Designing a nanobody against a Kocuria SRPBCC family protein

How do you cover a surface that is both greasy and charged? This site on an SRPBCC family protein from Kocuria is mostly β-strand, with a tryptophan and leucines lying among arginines and glutamates. A binder has to bury the nonpolar groups without stranding the charges away from water or a partner.

Target sequence: MDMTVTRTGPARPADVWAHYEQLDLWSTWAPHLTRVRSDVRTLRPGAEGTVTAVGLIPVPFWVLTVQPSLWRWSWRVRLGPVALLLEHDVAPAAGGGCRAGITVHGPAPVLLAYRPLMSWALRRLVRVTTPG

Starting nanobody: QVQLQESGGGLVQAGGSLRLSCAASGRNFTILAFAWFRQTPGKEREFVAAISWSDGSTLYADSVKGRLTISRGNAKNTVSLQMNVLKPDDTAVYYCAAEVDRSRALFEYWGQGTQVTVSS

Structure prediction before any mutation:
Amino acid sequence: MDMTVTRTGPARPADVWAHYEQLDLWSTWAPHLTRVRSDVRTLRPGAEGTVTAVGLIPVPFWVLTVQPSLWRWSWRVRLGPVALLLEHDVAPAAGGGCRAGITVHGPAPVLLAYRPLMSWALRRLVRVTTPG
Amino acid sequence: QVQLQESGGGLVQAGGSLRLSCAASGRNFTILAFAWFRQTPGKEREFVAAISWSDGSTLYADSVKGRLTISRGNAKNTVSLQMNVLKPDDTAVYYCAAEVDRSRALFEYWGQGTQVTVSS
Repeated sequence: MDMTVTRTGPARPADVWAHYEQLDLWSTWAPHLTRVRSDVRTLRPGAEGTVTAVGLIPVPFWVLTVQPSLWRWSWRVRLGPVALLLEHDVAPAAGGGCRAGITVHGPAPVLLAYRPLMSWALRRLVRVTTPG
Repeated sequence: QVQLQESGGGLVQAGGSLRLSCAASGRNFTILAFAWFRQTPGKEREFVAAISWSDGSTLYADSVKGRLTISRGNAKNTVSLQMNVLKPDDTAVYYCAAEVDRSRALFEYWGQGTQVTVSS
């Protein structure tokens, strides 16, 4: 099953992209992710690590593609026995600000359960300011 | 443990096709995903395609979309990569990687690679 969630907001597209690129910033906009451990600090293809979800659940990941000039990237994560493929994109919105999207591939029950958290994280992401 | 073996590499002219295959063998494992990566000398290994075993969902690098297709192979625990409209830039060693139910990291198991050479 494929599921796409998008949000628009006032953040500059470059600031949204910076919040993807800097792994240390993930917990500042994605409140369900409490810790990121990785072999890198900046997003790059082949990067691997673990995010801790809701303070307890380790979610191993592998970054598959990163295209900074297009503000797109993709990765694979494992949520217990379930593996997901995720694609992220950022674009300027008509009328100003940004649009951010996530497309997730995986089992329907998992995607439906995760959708509210993705929507919440994206709403926060599209309102971020320049990293300081 | 789990061992991966690629096959199907070779020399082909630009515009041609190849089909790569990868078989996983071992005891007491369940495939969760396969992926193909490629590497040219002096460059970092690059993602090509992945397939999730549970639902058959796929993801491709933009550079190969529409030309390469990852799919389940004919035999148990095998994956294929159909490569069409090949370009000289596709010349690389192609590696199969797998994630199984007991993997500590994603794509823990890797094959030895198979060479694909695309002549102009």

All structures and outcomes here are computed predictions, untested by experiment. Numbering is sequential along each chain, not by an antibody scheme.

Initially, the binder's framework residues Phe37 and Trp110 and CDR3 residues Leu106 and Phe107 gather around target Trp62, while binder Glu99 pairs with target Arg76 and Arg78. Each variant changes the baseline, meaning the best binder so far.

Variant 1. With serine 52 to tryptophan and arginine 104 to isoleucine, predicted binding deteriorates sharply. In the baseline, CDR2's Ser52 hydrogen-bonds to target Arg76, while CDR3's Arg104 only grazes target Arg78. The variant has no reliable pose. Replacing a small hydroxyl with a bulky indole plausibly breaks that bond, but the two changes cannot be separated.

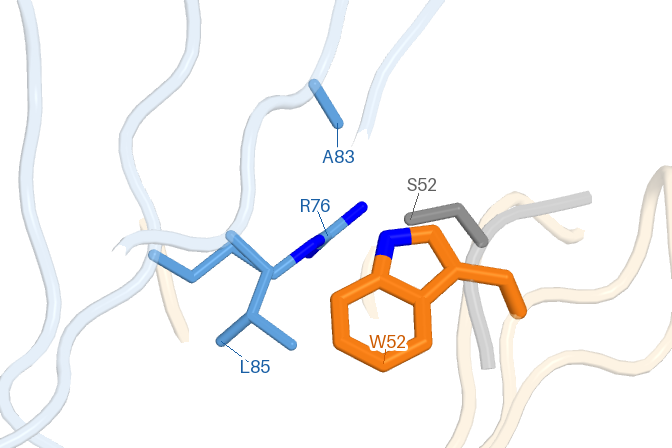
Serine 52 to tryptophan, with the old side chain gray, the new one orange, and target Arg76, Ala83 and Leu85 blue. Only one of the repeated predictions is pictured each time, with dashes for its possible hydrogen bonds; the text follows the consensus of the predictions, so the two can differ.

Variant 2. The predicted effect of alanine 50 to valine with phenylalanine 107 to glutamine is strongly detrimental. CDR2's Ala50 just reaches target Leu85, whereas CDR3's Phe107 rests against target Trp62 and Arg76. No convincing complex emerges, perhaps because a polar amide cannot replace the ring's packing, or because the branched valine crowds its surroundings.

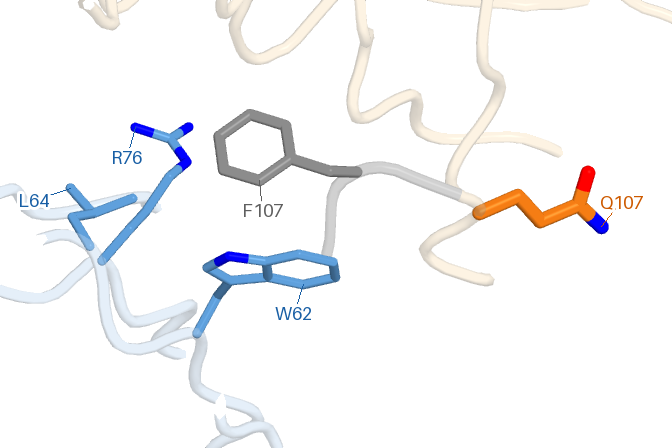
Phenylalanine 107 to glutamine, overlaid on the baseline pose, with target Trp62, Leu64 and Arg76.

Variant 3. Relative to the baseline, serine 52 to tryptophan with serine 103 to glycine makes the modelled interaction much weaker. Both serines hydrogen-bond to target arginines: Ser52 to Arg76, and CDR3's Ser103 to Arg78 through a backbone bond. Glycine keeps its backbone groups but may loosen the loop, adding to any crowding from tryptophan. The new contacts are too uncertain to tell.

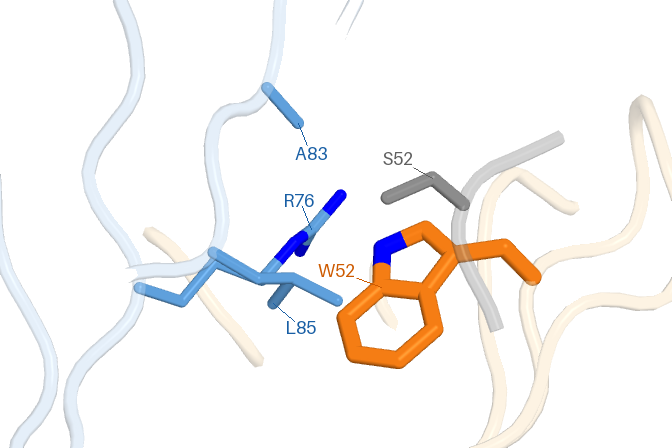
Serine 52 to tryptophan beside target Arg76, Ala83 and Leu85.

Variant 4. Once glutamate 99 to leucine and leucine 106 to isoleucine are introduced, the nanobody is predicted to become a far weaker binder. In CDR3, Glu99 forms salt bridges with target Arg76 and Arg78, and Leu106 spans target Pro60 to Trp62 and Arg76 to Arg78. Leucine cannot pair with a charge, and isoleucine's earlier branch may fit poorly. Either could explain why no clear pose remains.

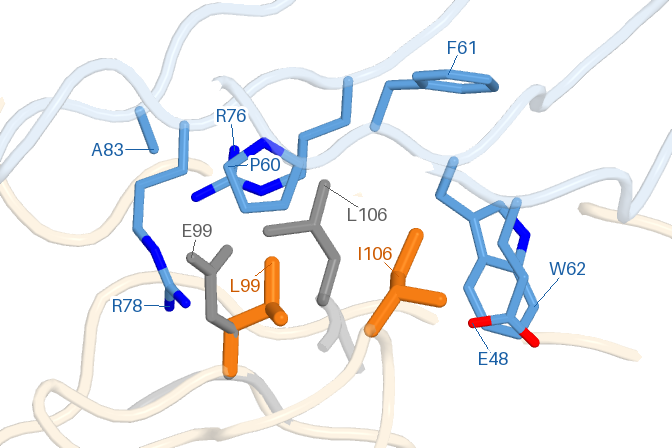
Glutamate 99 to leucine and leucine 106 to isoleucine, overlaid on the baseline pose, with target Pro60, Trp62, Arg76 and Arg78.

Variant 5. Serine 54 to glutamate with leucine 59 to valine is expected to leave the nanobody binding much less tightly. Within CDR2, Ser54 brushes target Pro107, and Leu59 lies against target Ser74, Leu85 and Glu87. The variant cannot be placed reliably. Valine may be too short for that patch, or the added charge may be unwelcome.

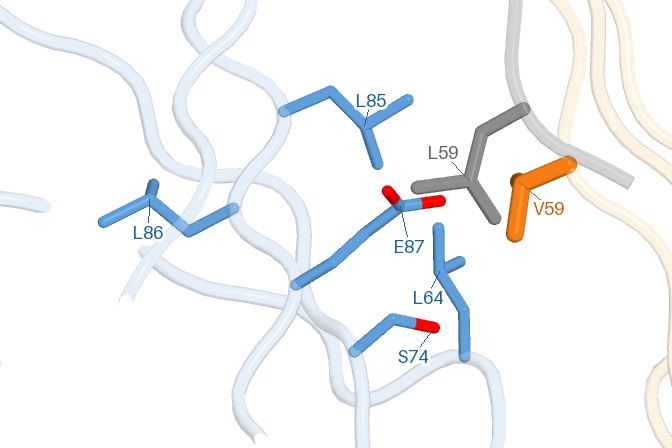
Leucine 59 to valine near target Leu64, Ser74, Leu85 and Glu87.

Variant 6. Take serine 52 to tryptophan with valine 100 to aspartate. Predicted verdict: a large loss. CDR3's Val100 hardly meets target Arg78, and although aspartate could in principle pair with that arginine, no dependable pose results. Binder Trp52 has now failed alongside three different changes, which suggests that its bulk is poorly tolerated beside target Arg76.

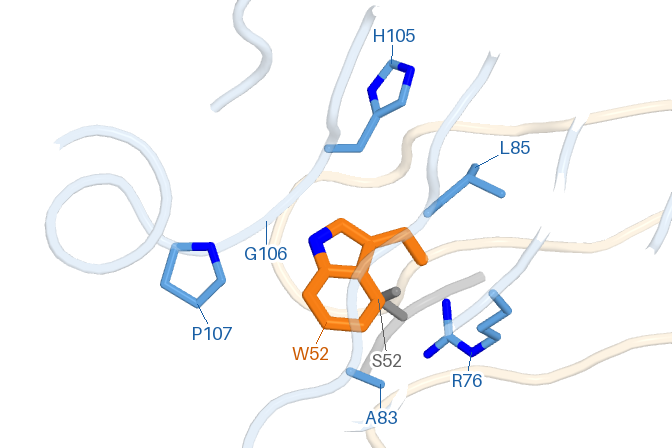
Serine 52 to tryptophan with target Arg76, Leu85, His105 and Pro107.

Variant 7. For the threonine 58 to tyrosine variant, predicted binding improves. This CDR2 position skims target Leu85 and His105 both before and after. Elsewhere, binder Leu59 stops packing against target Ser74, as does binder Asp62 against target Gln67, so the contacts do not explain the gain. Tyr58 joins the baseline.

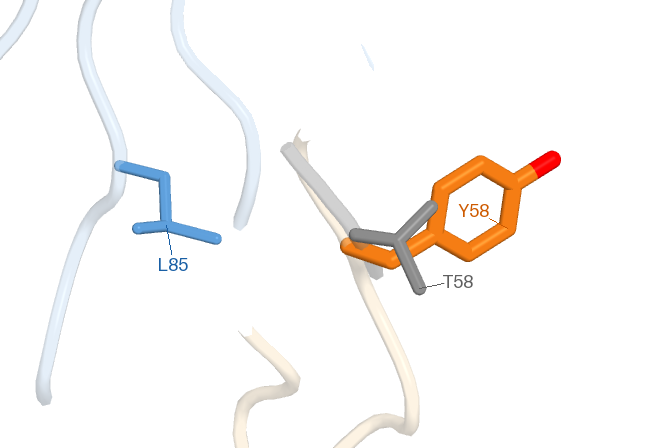
Threonine 58 to tyrosine beside target Leu85.

Variant 8. The computed effect of aspartate 55 to arginine is severely detrimental. CDR2's Asp55 sits against target Gly106 and Pro107, and with arginine the nanobody finds no settled position. This single change is responsible, possibly because a long, positive side chain fits badly near an arginine-rich surface.

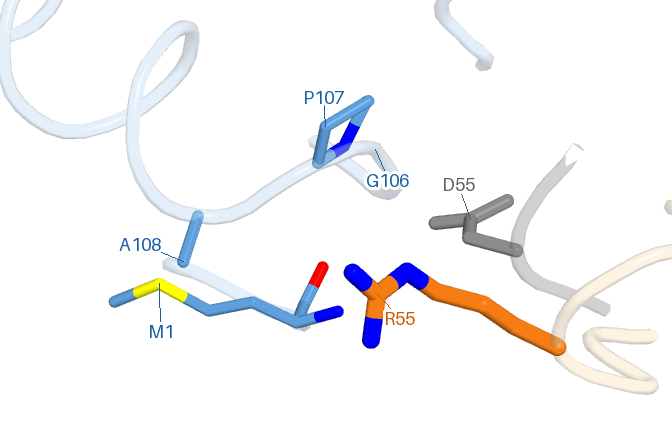
Aspartate 55 to arginine near target Met1, Gly106, Pro107 and Ala108.

Variant 9. Compared with the baseline, serine 52 to tyrosine with phenylalanine 107 to leucine makes the predicted interaction far weaker. The binder gives up the serine that bonds to target Arg76 and the ring that meets target Trp62 and Arg76, and its placement becomes uncertain. Bulk at position 52 is again a suspect, though leucine may also pack less well than a flat ring.

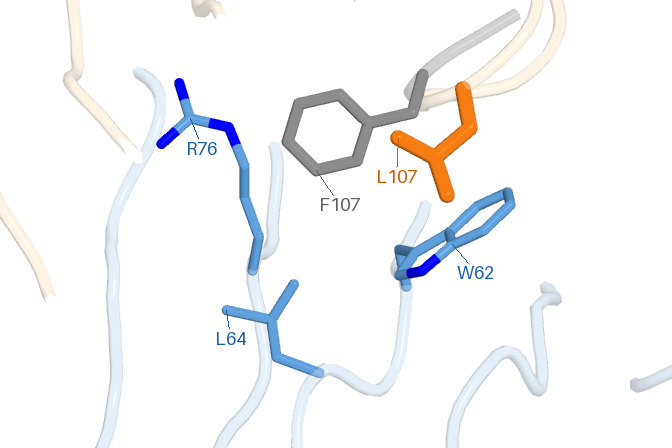
Phenylalanine 107 to leucine, overlaid on the baseline pose, with target Trp62, Leu64 and Arg76.

Variant 10. Once tyrosine 58 to asparagine and glutamate 99 to glycine are made, the nanobody becomes a much weaker binder in the model. It loses both the helpful tyrosine and the salt bridges to target Arg76 and Arg78, leaving no trustworthy pose. Both variants lacking Glu99 fare badly, so its charge likely matters, although neither isolates it.

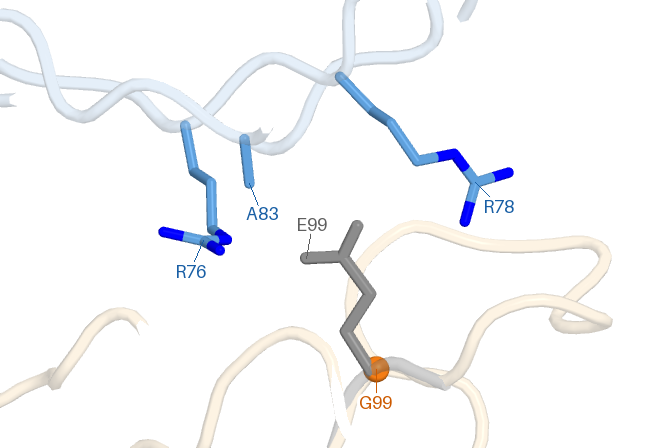
Glutamate 99 to glycine, overlaid on the baseline pose, with target Arg76, Arg78 and Ala83.

Variant 11. Serine 103 to glycine with glutamate 108 to tryptophan is expected to leave the nanobody binding more tightly. In CDR3, Glu108 has no lasting target contact, whereas Trp108 lies against target Glu48, Pro60 and Trp62. Gly103 loses the backbone bond to target Arg78, so the new aromatic packing is the likelier source of the gain.

The pose also shifts: binder Ala35 reaches target Trp62, and binder Phe37 reaches target Pro45 and Gly46. Binder Lys65 moves away from the like charge of target Arg72, while binder Asp55 and Leu59 release target Gly106 and Glu87, respectively. Both changes carry forward.

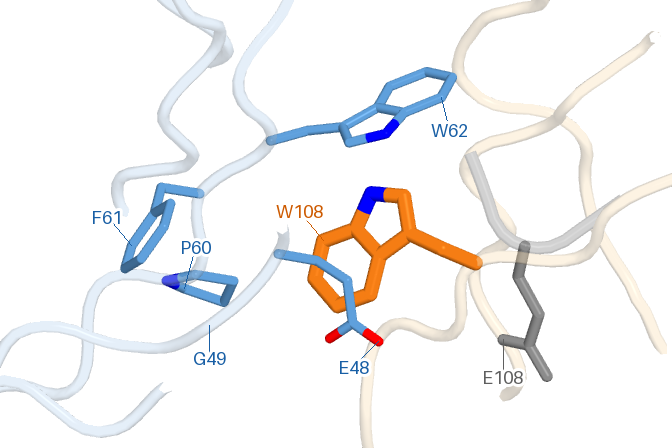
Glutamate 108 to tryptophan with target Glu48, Pro60, Phe61 and Trp62.

Variant 12. Take leucine 32 to serine with aspartate 101 to leucine. Predicted verdict: a gain. CDR1's Leu32 simply leans on target Arg78, but Ser32 hydrogen-bonds to both Arg76 and Arg78, suggesting that a hydroxyl suits these guanidinium groups better. CDR3's Leu101 grazes target Arg78 where Asp101 has no persistent contact, and may also contribute. Both changes are kept.

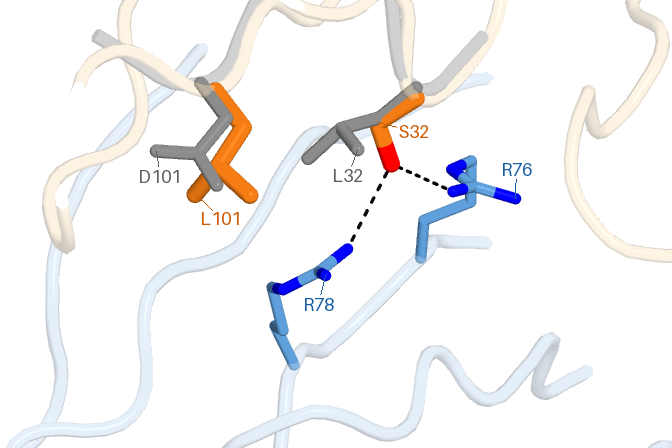
Leucine 32 to serine and aspartate 101 to leucine beside target Arg76 and Arg78.

Variant 13. With alanine 35 to tyrosine and alanine 97 to tryptophan, modelled binding deteriorates greatly. These alanines, in CDR1 and CDR3, already touch target Trp62 with just a methyl group each. Two large rings probably overfill the space, which would explain the lack of a credible pose.

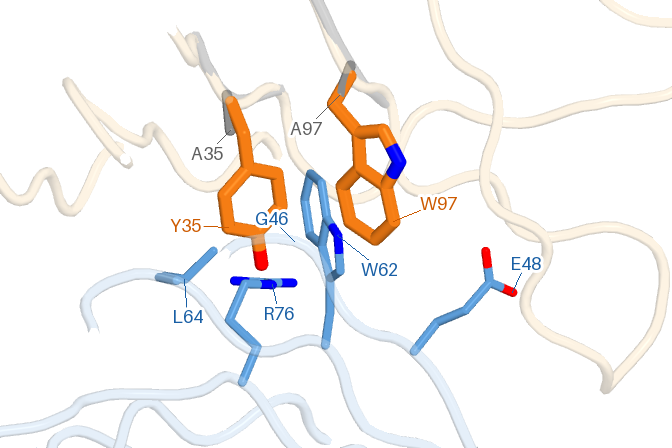
Alanine 35 to tyrosine and alanine 97 to tryptophan, overlaid on the baseline pose, with target Glu48, Trp62, Leu64 and Arg76.

Variant 14. The predicted effect of aspartate 55 to arginine with serine 57 to glutamine is highly unfavorable. In CDR2, Asp55 now hydrogen-bonds to target His105, and Ser57 nestles against the same histidine. The variant has no well-defined pose. Arg55 is damaging alone in variant 8 and may suffice here, leaving the glutamine's role unknown.

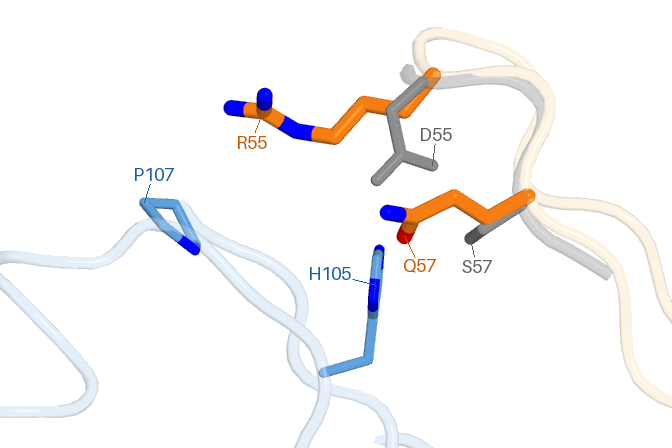
Aspartate 55 to arginine and serine 57 to glutamine, overlaid on the baseline pose, with target His105 and Pro107.

Variant 15. Relative to the baseline, alanine 97 to valine with tryptophan 108 to tyrosine makes the computed interaction weaker. Binder Val97 still meets target Trp62, and binder Tyr108 keeps target Glu48 and Trp62 but loses Pro60. The smaller ring's shorter reach is a reasonable explanation, although valine's extra bulk may share the blame. The baseline stands.

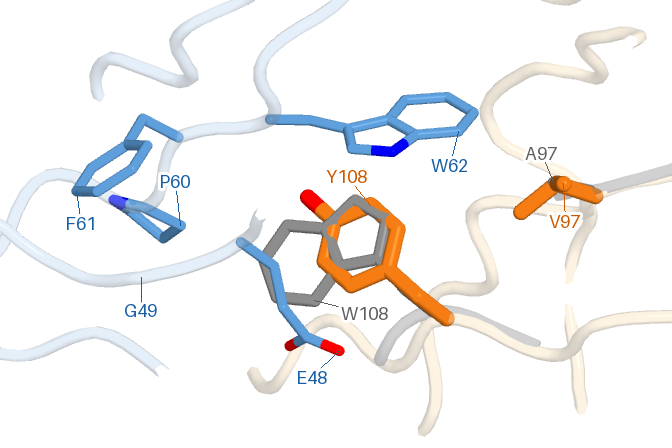
Alanine 97 to valine and tryptophan 108 to tyrosine with target Glu48, Pro60 and Trp62.

The best design is variant 12, carrying Ser32, Tyr58, Leu101, Gly103 and Trp108. It is predicted to bind far better than the start, with a confidently modelled interface.

Final sequence: QVQLQESGGGLVQAGGSLRLSCAASGRNFTISAFAWFRQTPGKEREFVAAISWSDGSYLYADSVKGRLTISRGNAKNTVSLQMNVLKPDDTAVYYCAAEVLRGRALFWYWGQGTQVTVSS

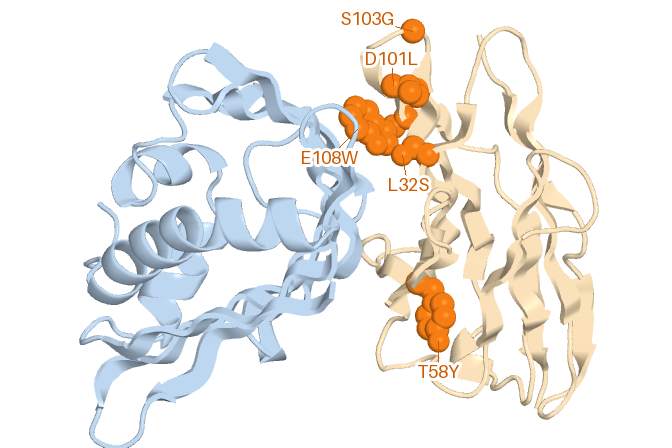
The final complex, with the target pale blue, the binder pale orange, and side chains that differ from the start as orange spheres.

So what does this target want? The predictions favor close nonpolar packing around target Trp62, with small alanines at binder positions 35 and 97 and aromatic rings at 37 and 108, where tryptophan also reaches target Pro60. Binder Phe47, Leu59 and Leu106 extend the cover, while Phe107 is no longer among the main contacts. Tyrosine is favored at binder position 58 for unclear reasons.

The favored polar partners are compact hydroxyls and acids: binder Ser32, Ser52 and Glu99 for target Arg76, with Ser32 also serving target Arg78. Binder Asp55, Asp62 and Glu44 pair with target His105, Arg72 and Arg44, respectively.

The clearest thing to avoid in the binder is arginine at 55. On the less direct evidence of paired changes, the predictions also disfavor large rings at 52, bulk at 35 and 97 together, and removing the acid at 99.